Researcher: How does a nanobody grip a site made mostly of loops, where aromatic rings sit among acidic side chains? The target is Drosophila low molecular weight phosphotyrosine protein phosphatase 2 (primo-2).

Target: MGKRSQKSSVLMVCVGNLCRSPIAEAVMRDLVARAGLQGEWHVESAGIEDWHSGHQPDERALNVLARHNIEYNGKARVLAPEDFLEFDYIFAMDLSNLAALRRMAPKGTTAKLLILGNFGLKPDERIIEDPYYDIGEASFEEIYRQCSIACRNFLKQARLKQIM

Starting binder: EVQLVESGGGLVQPGGSLTLSCAASGSTFSIYALAWYRQAPGKKRELVAGITHGGRTRYMDSVKGRFTISRDNAKNSVYLQMNSLRAEDTAVYYCAAHTWSEPYGRLDYWGQGTLVTVSS

This is the structural model for those sequences.
């Protein structure tokens, strides 16, 4: 068996890949870059539904990321069966997302299907709520805060090999 | 562009029921996520219920079990069935349609609102 040179890989998932998962992807990628770990980590995001494939994220998500000096150029894509075999970690934002991931996962799935907010957030903040119908940007700023804490905690735990 | 017109508001006693309707003109409803919002005097507009393109629903906590959102794409209509009404449900109710346009991003269309008053 040859030495694996491949990166650890993370897929952030929400329903439409427009609001929550792009923020989580951007935050995780930024943390990886600032830690000098771009050669070791691969980060993407995807949606459970294909309604908006090819579209840029919700402007509110982009505005929040820009306020935190994070550029994001990704576009929405739908989750594919191959993702369950190609990614080490697939993160749901809420329990509905996790249930959908479990239903979609093919036999032989090797990815760990996890709730992102279980990493370092207080119990009453662990669900990263769908902001789609919210008015304004306040909920998107909260999602940024939640993702920042969770991604930082996950990265720390993953590097200490504490994730089961 | 889509124009939304709400109907069905009015005065109702506590514990009563109303059905709000919202009809669209100008485009096929199936491309929109649809929602009902409400605004009570002196308060910010808030989500009451939403229904996605695929029919998945979401409700604010205080209306779960009492209100039901539904859509009829063939009739270009969205409905809010309101049961067990309470005084705190008094508000102007707005129909909204949400979609996506590549050069402009998210687009939101709003109706003019229909008043619901719950009073003994």
């Amino acid at each position: 068996m040859g030495k694996r040179s491949q990166k650890s890989s993370v897929l952030m998932v929400c329903v439409g890949n427009l609001c929550r998962s792009p923020i989580a992807e951007a935050v995780m990628r930024d943390l990886v870059a600032r830690a000098g770990l771009q050669g070791e980590w691969h980060v993407e995001s995807a949606g459970i539904e294909d309604w908006h494939s090819g579209h840029q994220p919700d402007e509110r998500a982009l505005n929040v990321l820009a306020r935190h000096n994070i550029e994001y150029n990704g576009k929405a894509r739908v989750l594919a069966p191959e993702d369950f075999l190609e990614f080490d970690y697939i993160f749901a934002m809420d329990l509905s997302n996790l249930a959908a991931l479990r239903r979609m996962a093919p036999k032989g799935t090797t990815a760990k299907l996890l709730i992102l907010g279980n990493f370092g957030l207080k119990p009453d903040e662990r669900i990263i709520e769908d902001p789609y119908y919210d008015i304004g940007e306040a909920s998107f700023e909260e999602i940024y805060r939640q993702c920042s804490i969770a991604c930082r905690n996950f990265l720390k735990q993953a590097r200490l090999k504490q994730i089961m | 562009e889509v124009q939304l017109v709400e109907s069905g508001g009015g005065l109702v006693q506590p514990g009563g029921s109303l059905t709000l309707s919202c009809a669209a003109s100008g485009s096929t409803f199936s491309i929109y996520a649809l929602a009902w919002y409400r605004q009570a005097p002196g308060k910010k507009r808030e989500l009451v219920a939403g229904i996605t393109h695929g029919g998945r629903t979401r409700y604010m906590d205080s209306v779960k079990g009492r209100f039901t959102i539904s859509r009829d794409n063939a009739k270009n209509s969205v409905y809010l069935q309101m049961n067990s009404l309470r005084a705190e449900d008094t508000a102007v109710y707005y129909c909204a349609a949400h979609t996506w346009s590549e050069p402009y991003g998210r687009l939101d269309y709003w109706g003019q609102g229909t008043l619901v008053t719950v009073s003994s």

Modeller: Structures and outcomes here are computed, with each swap's effect inferred from a predicted interface rather than measured. Numbering runs sequentially along each chain, without an antibody scheme.

Researcher: The first trial is E102T in CDR3, where the glutamate grazes target G54, H55 and K75. What happens?

Modeller: Predicted binding is essentially unchanged, although threonine hydrogen-bonds to target H55. Only improvements are carried forward, so the start remains the running best.

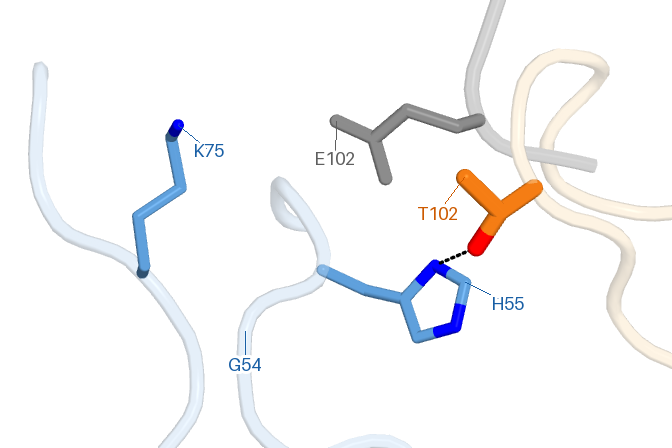
E102T beside target G54, H55 and K75, with the old side chain gray, the new orange and target residues blue. Throughout, dashed lines are the polar contacts of just the one model drawn; only those that persist from model to model count as bonds in the text.

Researcher: And R58K with Y104S? In CDR2, R58 hydrogen-bonds to the target's D130 backbone; in CDR3, Y104 brushes target E59.

Modeller: Predicted binding is improved, making this the running best. Lysine keeps the bond and lies against target Y133, while serine has no lasting contact. The added packing may help, but neither swap is isolated.

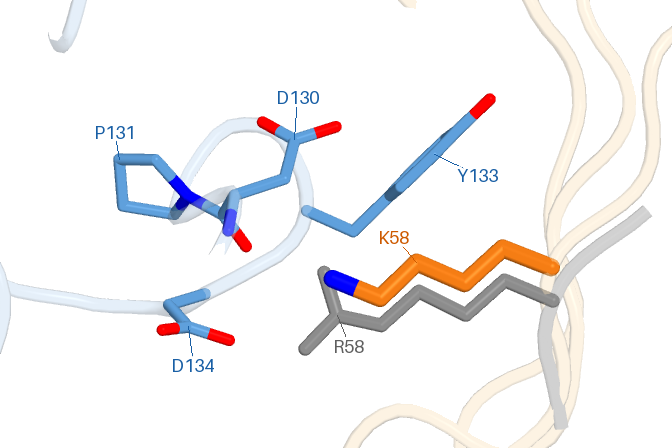
R58K with target D130, P131, Y133 and D134.

Researcher: What about T52W, G54Y and R106L? T52 and G54 skim target Y133 and W51, respectively. R106 salt-bridges target D58 near R60, and meets Y132 through packing and a backbone hydrogen bond.

Modeller: Predicted binding is greatly reduced, and the binder cannot be placed reliably. Leucine cannot supply arginine's polar bonds, and two new rings may crowd CDR2.

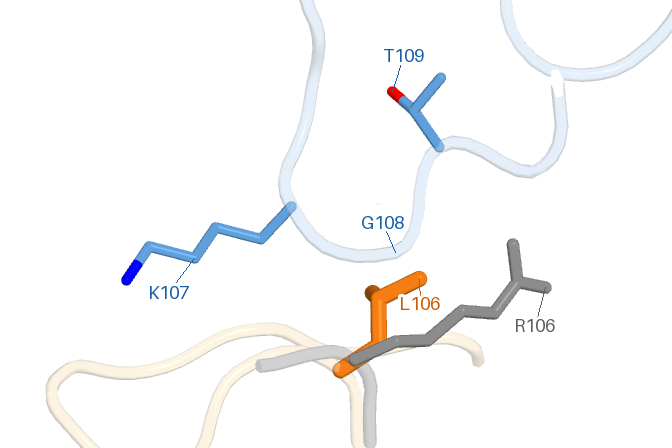
R106L with target K107, G108 and T109, the old binder overlaid on the new pose.

Researcher: Next come G54M, H98W, W100L and G105H. The glycines lightly touch target W51 and Q56, respectively. H98 rests on target Y132 and Y133, and W100 on target L18, H52, H55, P57 and D58.

Modeller: This set leaves predicted binding sharply reduced, with no dependable arrangement. Shrinking W100 could remove broad packing, while enlarging the others could cause clashes.

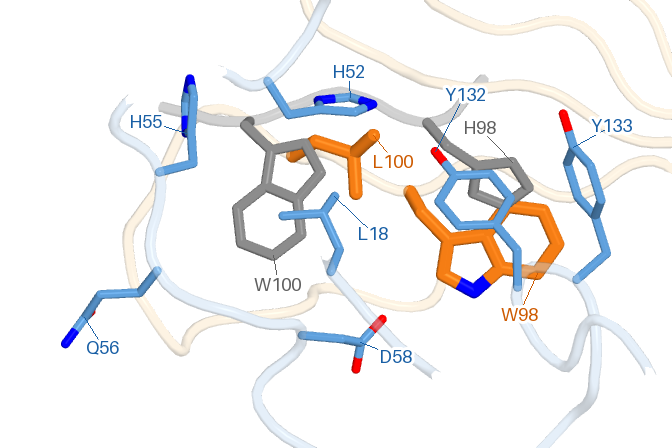
W100L and H98W among target L18, H52, H55, D58, Y132 and Y133.

Researcher: How about H53Y, R56H, K58R and L107T? H53 leans on target W51, R56 salt-bridges target E49, and K58 holds target D130 and Y133. L107 has no stable partner.

Modeller: Predicted binding is greatly improved, and all four enter the running best. Y53 and R58 keep their predecessors' contacts, while H56 trades the salt bridge for packing against target V15 and a hydrogen bond to target S96. Binder Y32 now hydrogen-bonds to target E49 and meets the W51 and H52 rings, though binder W100 loses some packing. Recruiting this CDR1 tyrosine may explain the gain, but no single swap can be credited.

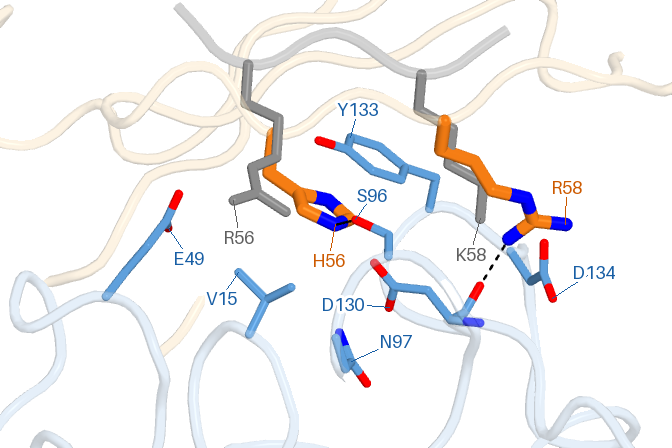
R56H and K58R with target V15, E49, S96, D130 and Y133.

Researcher: What do A33S and H56R do? A33, in CDR1, sits against target Y133, and H56 against target V15 and S96.

Modeller: They leave predicted binding about unchanged. Serine keeps the packing and hydrogen-bonds to target Y132. Arginine regains target E49, but binder T52 loses its hydrogen bond there, so the contacts may simply offset each other.

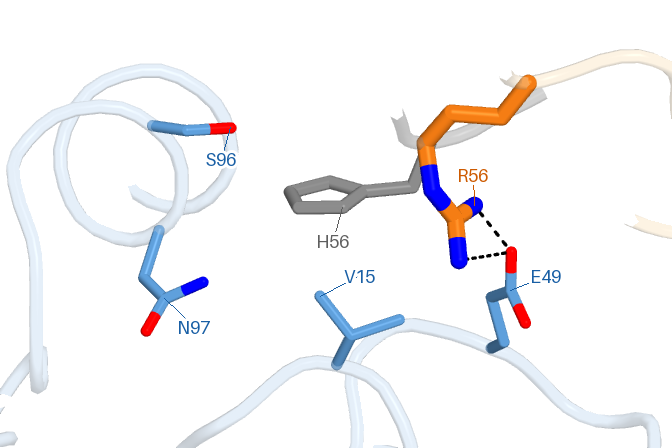
H56R near target V15, E49, S96 and N97.

Researcher: Suppose H56R comes with F29S, at a CDR1 position lacking steady contact?

Modeller: Again, predicted binding is roughly unchanged. Serine grazes target W51, and R56 replaces binder T52 as a partner of target E49. The phenylalanine ring seems dispensable.

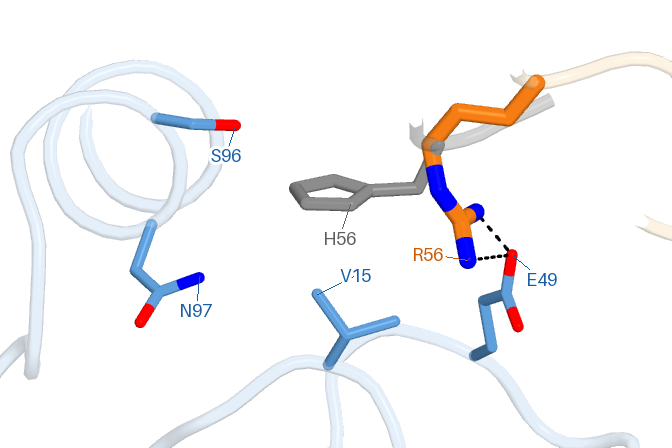
H56R alongside target V15, E49, S96 and N97.

Researcher: And H56R with A97T, where the CDR3 alanine has no regular target partner?

Modeller: Predicted binding stays about level. Threonine finds no partner either, and the same exchange occurs at target E49, apparently without net benefit.

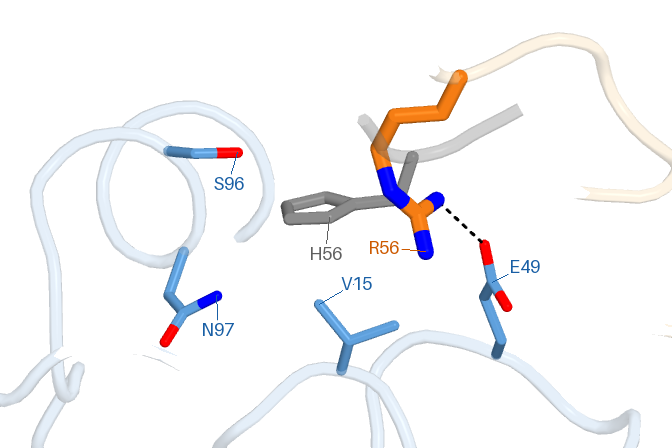
Target V15, E49, S96 and N97 around H56R.

Researcher: What of H56R with D61K and T107E? Neither framework D61 nor CDR3 T107 consistently touches the target.

Modeller: There is little change in predicted binding. R56 pairs with target E49, while K61 and E107 stay out of steady contact, which may be why their charges are tolerated.

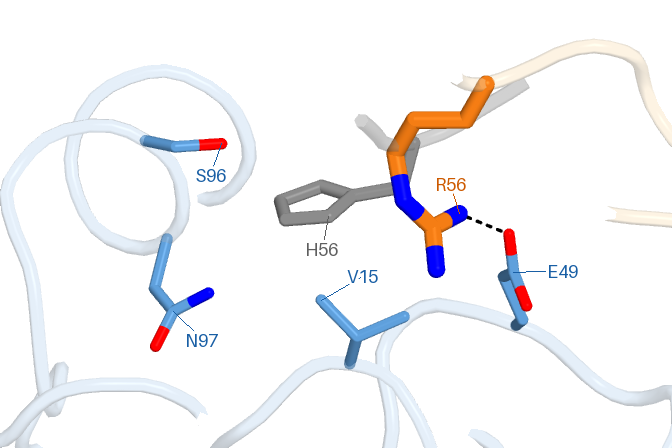
H56R with target V15, E49, S96 and N97.

Researcher: Take Y32L, G50F and T52R. Y32 and T52 both hydrogen-bond to target E49, Y32 also nestles against target W51, H52 and Y132, and G50 skims target Y133.

Modeller: Predicted binding is severely reduced, and no convincing complex emerges. Leucine lacks tyrosine's ring and hydroxyl, and the larger CDR2 residues may not fit. Any of these could be responsible.

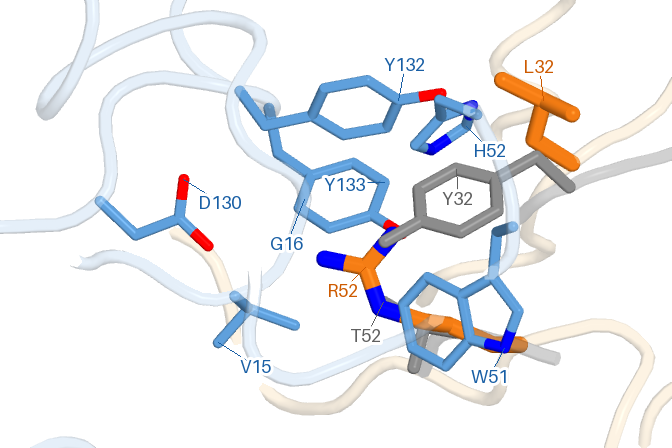
Y32L and T52R amid target V15, W51, H52, D130, Y132 and Y133.

Researcher: How do F29V, H56R and S101T fare? H56 contacts target V15 and S96; F29 and CDR3's S101 have no persistent contacts.

Modeller: Predicted binding is improved, giving a new running best. R56 salt-bridges target E49, binder W110 gains packing against target I135, and V29 and T101 make no steady contact. Earlier trials containing H56R bring no gain, so that bridge alone is an unlikely cause. The contacts don't explain this result; loop shape might.

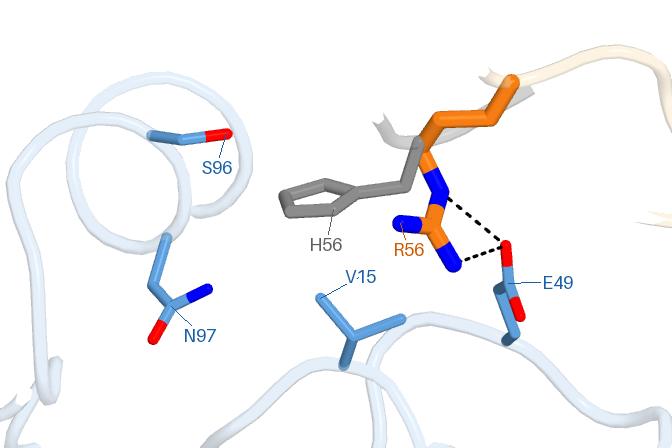
H56R shown with target V15, E49, S96 and N97.

Researcher: What about H98M alone, where histidine lies against target Y132 and Y133?

Modeller: Predicted binding is practically unchanged. Methionine covers both tyrosines too, suggesting that packing matters more here than histidine's polar ring.

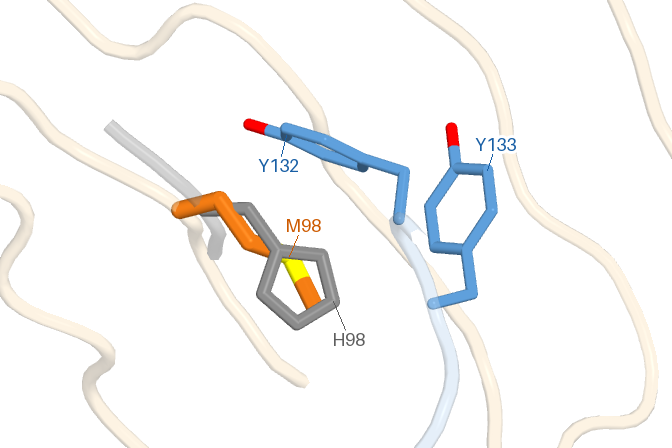
H98M beside target Y132 and Y133.

Researcher: And S30R, R58K and T101S? S30 brushes target W51, and T101 lacks a partner. R58 lies against target Y133 and D130, salt-bridging the latter and bonding to its backbone.

Modeller: Predicted binding remains much the same. R30 still only brushes W51, and S101 stays free. Lysine keeps the backbone bond and Y133 packing, so the lost salt bridge appears nonessential.

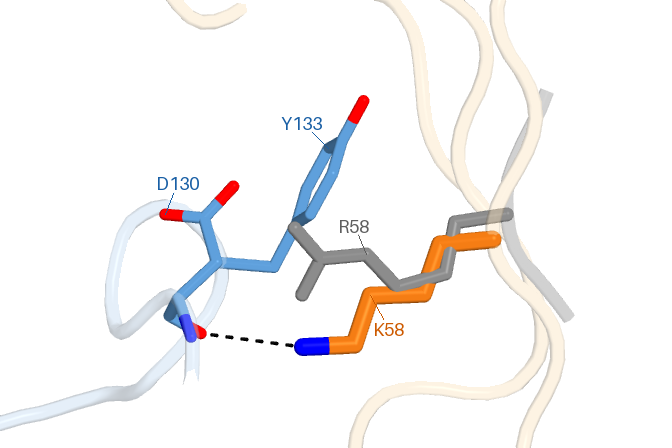
R58K beside target D130 and Y133.

Researcher: What follows from G50W and W100Y? G50 just reaches target Y133, while W100 rests on target H55 and Q56.

Modeller: Predicted binding is strongly reduced, with no trustworthy placement. Both trials putting a ring at binder position 50 fare badly, suggesting little room there, though the smaller ring at 100 may also contribute.

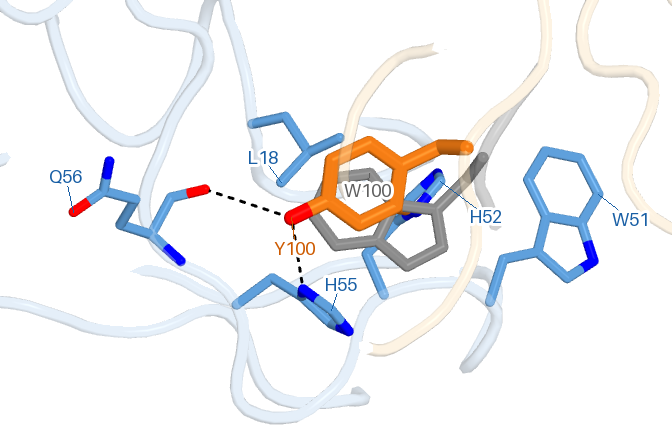
W100Y with target L18, W51, H52, H55 and Q56, the old binder overlaid on the new pose.

Researcher: Which design is best overall?

Modeller: The one carrying F29V, H53Y, S101T, Y104S and L107T, with arginine restored at 56 and 58. Its predicted binding is greatly improved over the start, and its interface is confidently modelled.

Final binder: EVQLVESGGGLVQPGGSLTLSCAASGSTVSIYALAWYRQAPGKKRELVAGITYGGRTRYMDSVKGRFTISRDNAKNSVYLQMNSLRAEDTAVYYCAAHTWTEPSGRTDYWGQGTLVTVSS

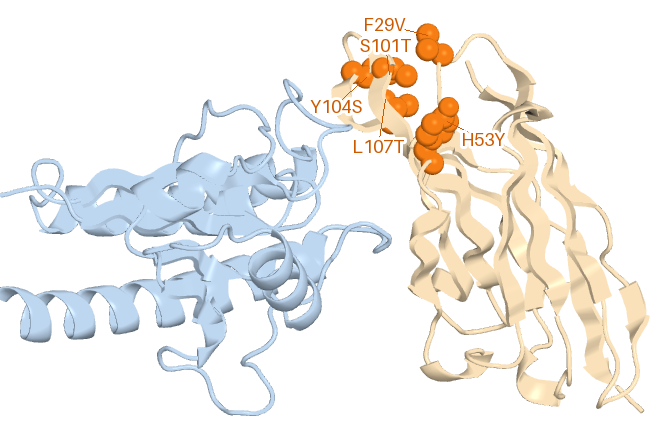
The whole final complex, target pale blue and binder pale orange, with side chains differing from the start as orange spheres.

Researcher: So what does this target want?

Modeller: The predictions favor surrounding target Y133 with the binder's small A33 and A35, larger Y37 and L47, and histidine or methionine at 98, while framework Y37, R45 and W110 cover target I135. Binder Y32 suits the mixed surface, offering target E49 a hydrogen bond and nearby rings an aromatic partner.

Binder position 58 accepts arginine or lysine at the target's D130 backbone, and 56 accepts arginine or histidine. The favored designs also keep R106 against target D58 and Y132, and W100 near target H55. Extra polar bonds don't necessarily improve predicted binding.

The predictions argue against bulk at binder positions 50, 52 and 54, and against replacing Y32, W100 or R106, although each warning comes from combined swaps.